A Minibinder for a Leucine-Rich Helical Surface

How does a small protein grip a surface that mixes oil and charge? Our target, a DUF2642 domain-containing protein from Paenibacillus, presents helices whose leucines and isoleucines alternate with acidic and basic side chains. We approach it with a three-helix binder of 91 residues. Every structure and outcome here is a model's prediction, untested by experiment.

The target sequence: MMGILRLLFKLPDRKRIQILEASLSLLSVRIDHLEQALAFATFPNQDTRNRLNDVIGQYMTIRLHDTIVRGTLIAVADDSLEIEDDQQRHILVPTAKIISVLYESGG

The starting binder: SAAELEAAWIRAFSGIPEKMKGTPLHPRARELVERLGRLMARLNAALRQIRRKKREGDDEGLRRAIREAKSTLAELFEVLGELSRIEDAAD

Predicted structure:
């Protein structure tokens, strides 16, 4: 393997560019697969957080890997949601643990 | 693993700007090769963070490292595209 890297380094600049592009493309695919696996286990992005701010006060069901949290959305923070459950306890749900959120949009 | 092999290949390629010193290059190409080296170092650092955060179970940190790696990859593809255009124009 190290001999192959030495040979690649000696290729003309065009071939080195092509080989690097191919290697980075393969890496990009692997990072996309890791991102998809993480999205399955985590709450995905800032746009979803912004939408959740619009529905503060709504009752929702939050699915985590091993459990479900039900309650009213009180606040959306950078790394967590604050949920008030039926016992009026405030539960902080880390967004990294959220698989999905279900709530009724007005209507 | 394949990710470790790719990271080692990227590290080997990161030395290109130093090995091309004294080589006559189009001034834009030299600038792009130097930027390529910096971006490759950023990518390698992001890949190390991905491995660390995955091992630690730090999903938020892992998400941030993935975002950094993807951003760096986008810049890398842009630089390689520009280098390809310079190489084509030199033919």

Each trial makes swaps in the best binder so far, which we call the reference.

We begin with A12->S and E87->L. A12, in the first helix, grazes target F9; E87, in the third, rests on target R14 near the like charge of D13. The variant is predicted to bind more tightly and becomes the reference. S12 brushes target L5, and L87 lies against D13. Relieving repulsion between acids is a plausible reason, though neither swap is tried alone.

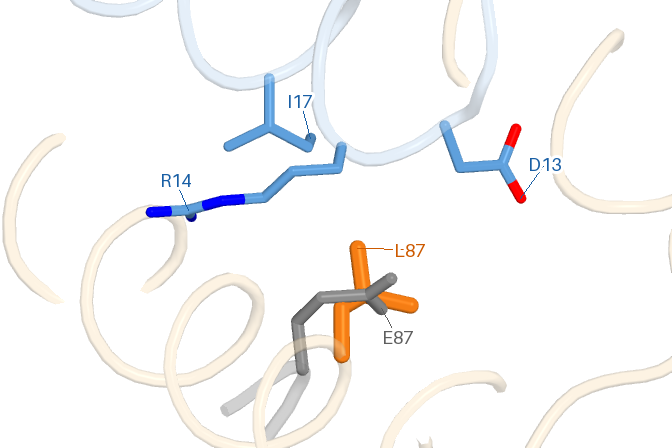
E87->L near target D13, R14 and I17, with the old side chain gray, the new one orange and target residues blue. The close-ups each come from a single predicted structure, whose polar contacts are dashed; the description keeps to bonds found in a majority of the models.

Next come L47->S in the second helix and L73->H in the third. These leucines cover target L27, and L24 and S28, respectively. What follows is a large predicted impairment. S47 loses contact, while H73 keeps its neighbors and hydrogen-bonds to the backbone of target L24. That bond probably cannot repay the loss of two oily side chains.

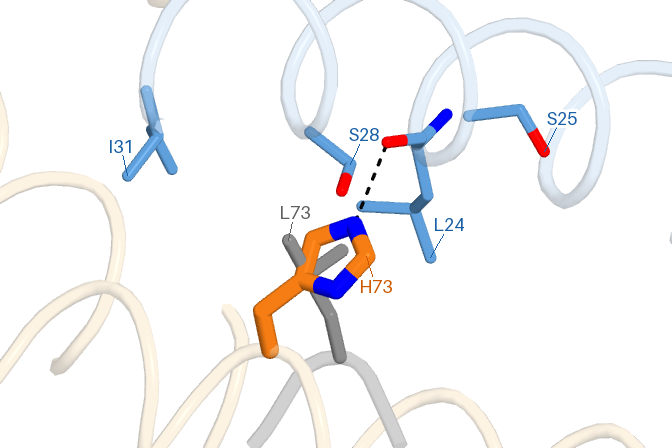
L73->H near target L24, S25, S28 and I31.

L62->F changes a third-helix residue resting on target L38. This binder is likely far looser than the reference. F62 reaches target L34 as well, but the binder shifts and several first-helix contacts disappear. The ring may be too bulky for the original fit.

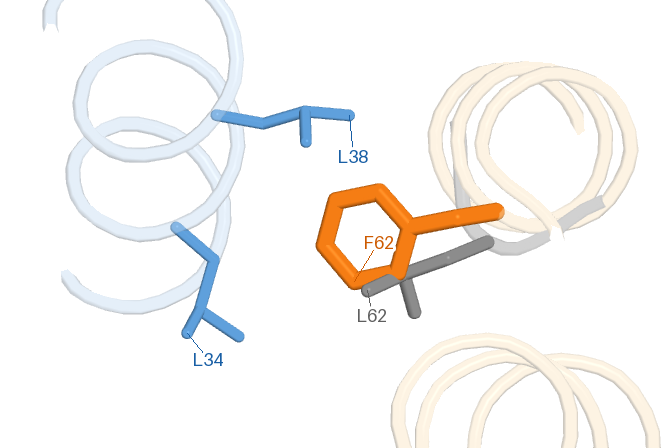
L62->F near target L34 and L38, with the old binder laid onto the new pose.

Now take I16->F, L47->F and L62->V. I16 touches target L8, R16 and L20, while L47 and L62 cover L27 and L38. Binding drops sharply in the model. The binder moves: F16 retains only target R16, F47 adds I31, and V62 stays on L38. All three remain hydrophobic, which suggests that shape matters too.

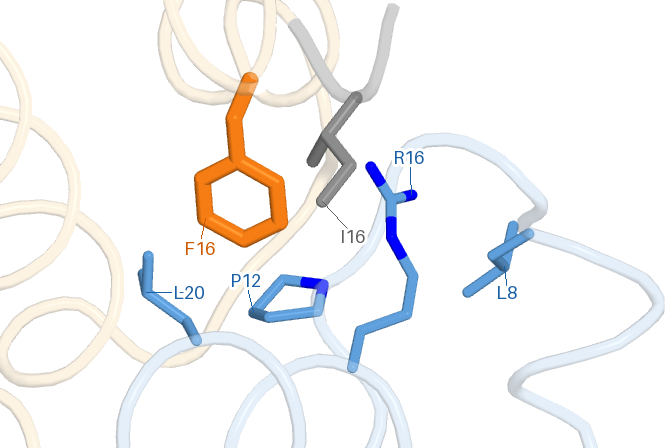
I16->F near target L8, P12, R16 and L20.

L80->H alters a third-helix leucine nestled among target I17, L20 and E21. This swap is predicted to strongly disfavor binding. The model cannot place the variant with confidence, so we have no new contacts to read. A polar ring presumably suits this largely oily patch poorly.

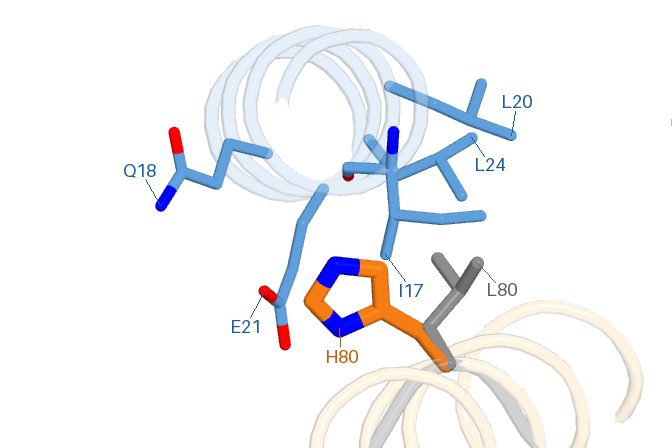
L80->H near target I17, L20, E21 and L24, with the variant laid onto the earlier pose.

We turn to A2->D, S12->D and D88->N. A2 and S12 skim target R30 and L5, and D88 forms a salt bridge with R14. The expected consequence is roughly preserved binding, and the reference stays. D2 pairs with target R30, D12 meets I4, and N88 gives up the bridge. One ion pair may replace another, or neither may count for much.

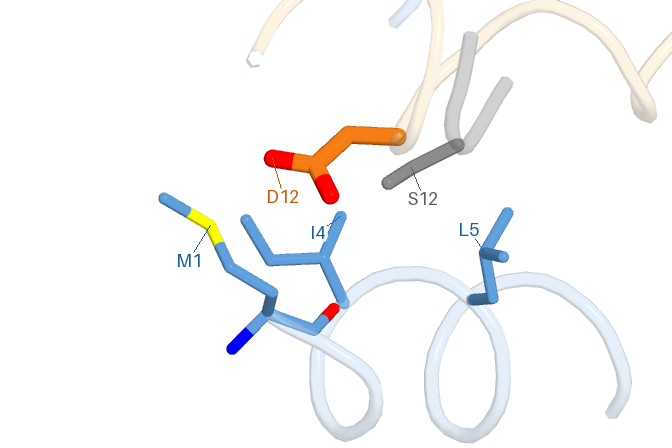
S12->D near target M1, I4 and L5.

Consider L25->V and L76->P. L25, in the second helix, just reaches target D13; L76, in the third, covers L24. The variant is predicted to bind much more loosely. In a shifted arrangement, V25 finds target F9 and P76 nearly leaves L24. Proline lacks the backbone hydrogen a helix needs, making it the likelier culprit.

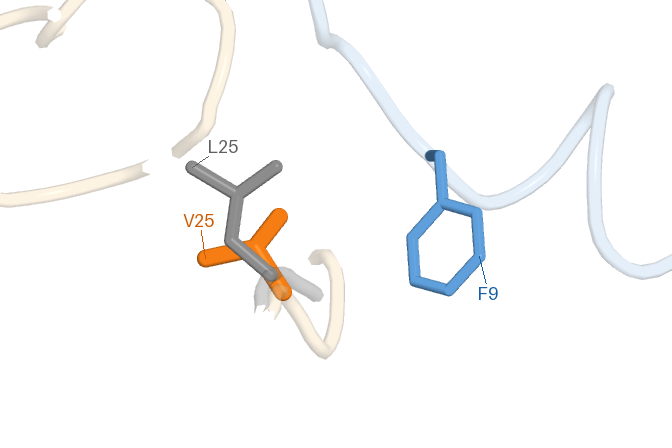
L25->V near target F9, with the old binder laid onto the new pose.

The next trial combines F13->M, L80->F and D88->K. F13 touches target I4, L8, I19 and L20; L80 sits on I17, L20 and E21; D88 pairs with R14. The model finds essentially no net effect, so we keep the reference. M13 retains only target I19 and L20, F80 adds L24, and K88 hardly meets R14. Position 80 apparently accepts a nonpolar ring, and the bridge from 88 again looks dispensable, although effects could cancel.

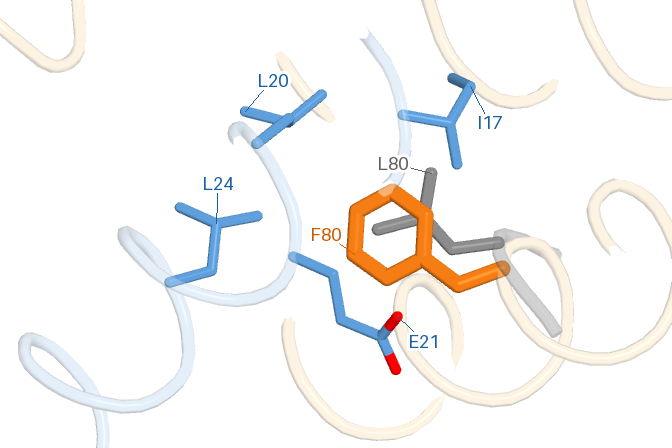
L80->F near target I17, L20, E21 and L24, with the old binder laid onto the new pose.

A8->L enlarges a first-helix residue with no lasting target contact. The result is likely on par with the reference, which stays. The leucine finds no partner either, so its extra surface seems to go unused.

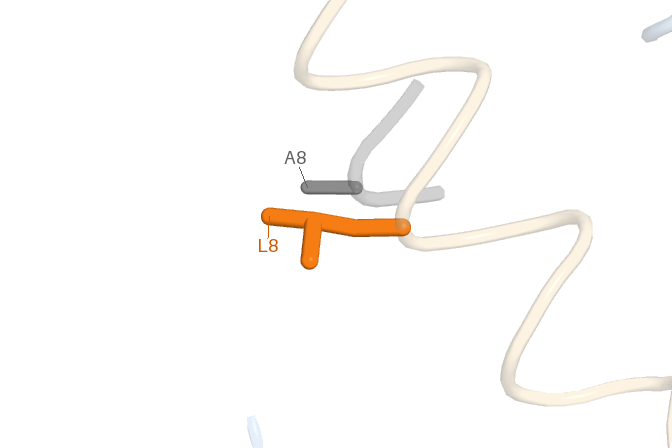
A8->L with no target residue nearby, with the old binder laid onto the new pose.

Then we have K19->S, R63->N and L83->D. K19 lies against target F9 and R16, R63 hydrogen-bonds to T42, and L83 grazes I17. Modelled binding falls steeply. No reliable placement emerges, so contacts cannot tell us why. Shortening two long side chains and putting a charge beside an isoleucine could each contribute.

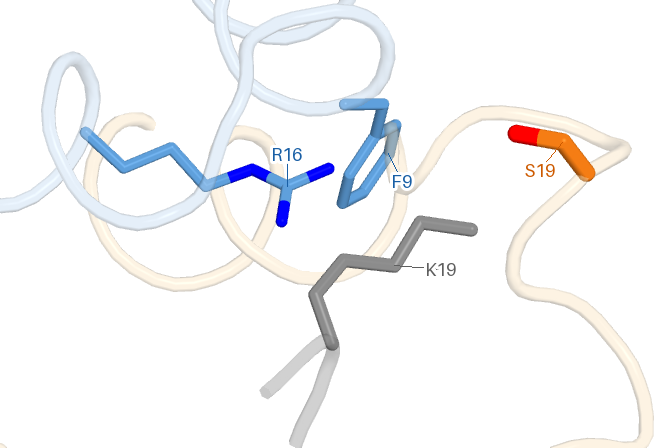
K19->S near target F9 and R16, with the variant laid onto the earlier pose.

L47->S returns, now with L76->Y; the leucines cover target L27 and L24. Together the swaps heavily disfavor binding in the prediction. Y76 stays on target L24, but S47 again lets go of L27. That recurring loss casts suspicion on the serine without clearing the tyrosine.

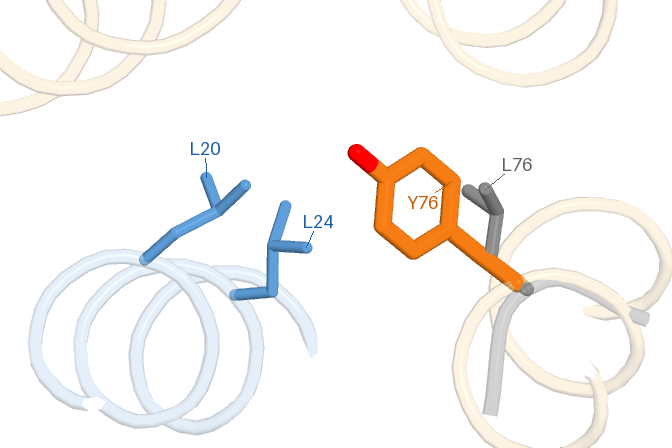
L76->Y near target L20 and L24, with the old binder laid onto the new pose.

D59->H acts at the start of the third helix, where aspartate touches target L38 and T42. The computed consequence is strengthened binding, and this becomes the reference. H59 has the same partners, so the contacts alone do not explain the gain. A mostly neutral ring may lie against leucine more comfortably than a carboxylate does.

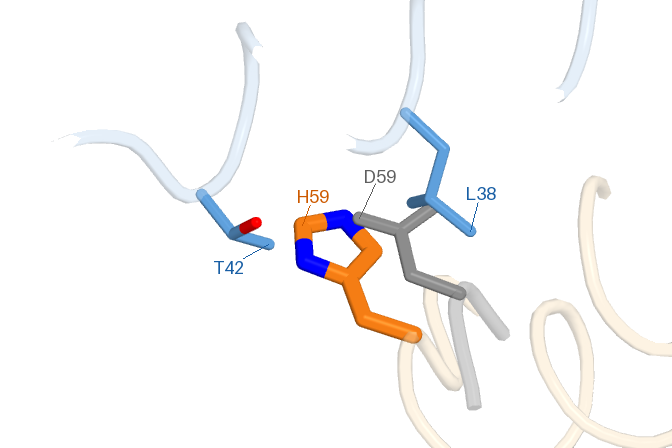
D59->H near target L38 and T42.

Along that helix, I66->T replaces a residue lying on target L34 and E35. This binder is predicted to hold the target far more loosely. T66 keeps only target E35, the binder shifts, and H59 slips off L38. Threonine is probably too small and polar to cover L34.

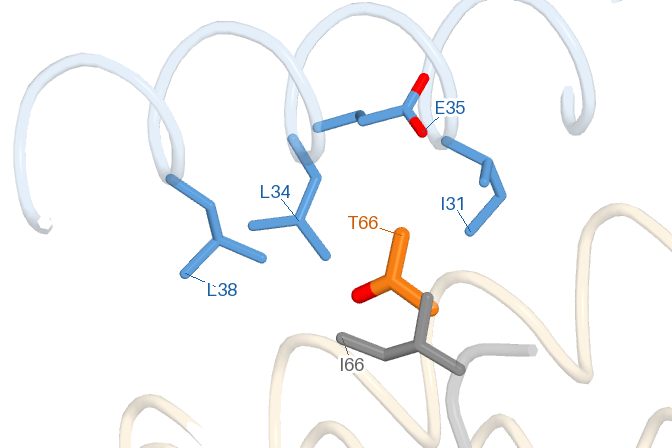
I66->T near target I31, L34, E35 and L38.

Now come R63->Y and A90->E. In this reference R63 only brushes target L38 and T42, and A90 has no steady partner. What follows is a predicted impairment. The binder repositions, with Y63 on target L38 and E90 still unengaged. Several first-helix contacts are gained, so the contacts leave the decline unexplained.

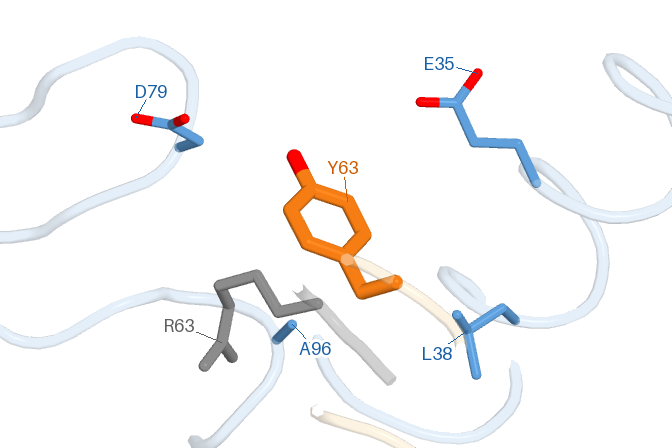
R63->Y near target E35, L38, D79 and A96, with the old binder laid onto the new pose.

We next make S12->Y, M20->T and H26->W. S12 hydrogen-bonds to target R16, M20 touches F9, and H26 has no regular contact. The variant is likely tighter and becomes the reference. In a shifted pose, Y12 covers target L5 and L8 and makes a backbone hydrogen bond with R16, while binder W9 gains I4, L5 and L8. Neither T20 nor W26 engages the target. The aromatic cluster is an attractive explanation, but the three swaps share the credit.

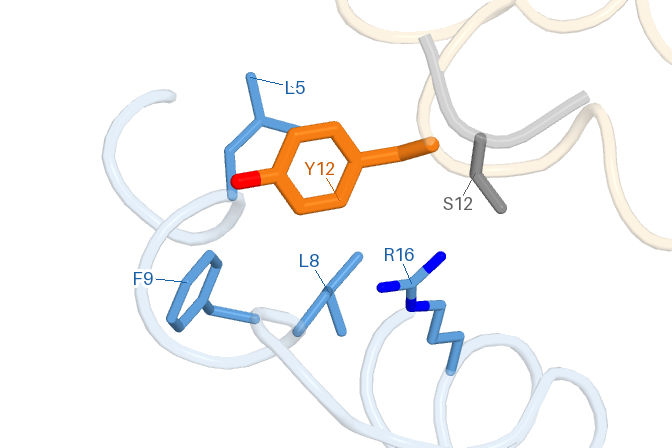
S12->Y near target L5, L8, F9 and R16, with the old binder laid onto the new pose.

R30->V changes a second-helix residue that makes no steady target contact. Modelled binding holds about level, and the reference is retained. Valine stays clear of the target too, which probably explains the indifference.

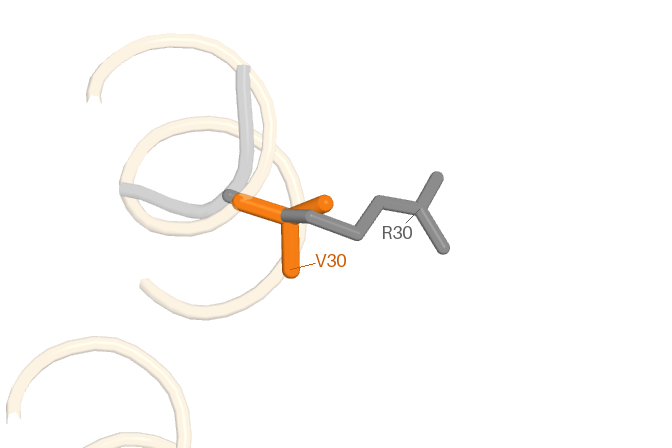
R30->V, with no target residue close enough to draw.

Take R64->K, L76->H and L80->A. R64 has no stable partner, L76 covers target L24, and L80 spans I17, L20 and E21. The combination is predicted to disfavor binding. K64 remains unengaged and H76 stays on target L24, but A80 keeps only E21. Uncovering target I17 and L20 plausibly contributes, as may the polarity at 76.

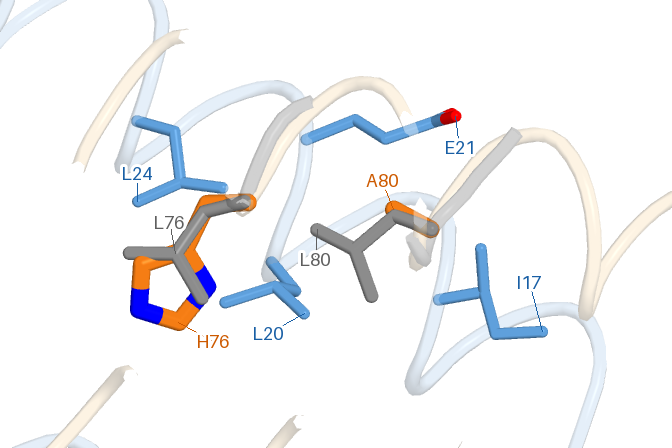
L80->A and L76->H near target I17, L20, E21 and L24.

The best design overall carries A12->Y, by way of serine, together with M20->T, H26->W, D59->H and E87->L. Its interface is modelled with confidence, and it is predicted to bind far better than the start.

Its sequence: SAAELEAAWIRYFSGIPEKTKGTPLWPRARELVERLGRLMARLNAALRQIRRKKREGDHEGLRRAIREAKSTLAELFEVLGELSRILDAAD

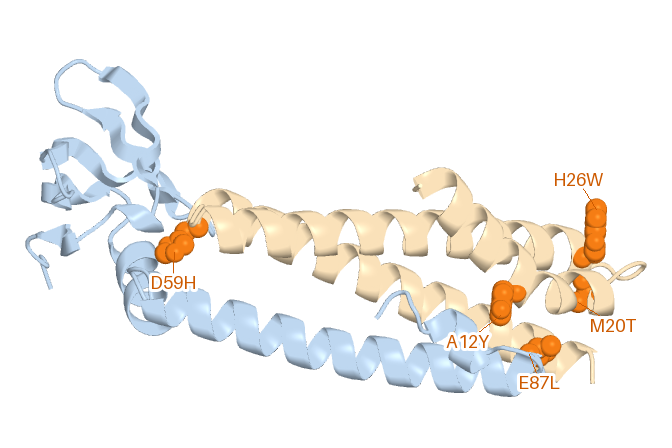
The final complex, with the target pale blue, the binder pale orange and side chains differing from the start as orange spheres.

So what does this target want? The predictions favor a continuous, well-fitted hydrophobic cover. Single swaps make the clearest case: leucine over phenylalanine at binder position 62 against target L38, isoleucine over threonine at 66 against L34, and a sizeable nonpolar residue at 80 against I17 and L20. Combined swaps also support keeping binder L47 on target L27, and L73 and L76 on L24. At one end, the favored design sets aromatic W9, Y12 and F13 around target L8; at the other, histidine is preferred to aspartate at 59.

Around that cover, the favored design has leucine in place of an acid at 87, beside target D13. Binder K70 pairs with target D32 and E35 but is never varied, while the bridge from D88 to target R14 appears optional. The predictions argue against polar or undersized residues in the oily center, proline within the third helix, and bulk that displaces the binder, and they show no reward for changing positions 8 and 30, which never reach the target.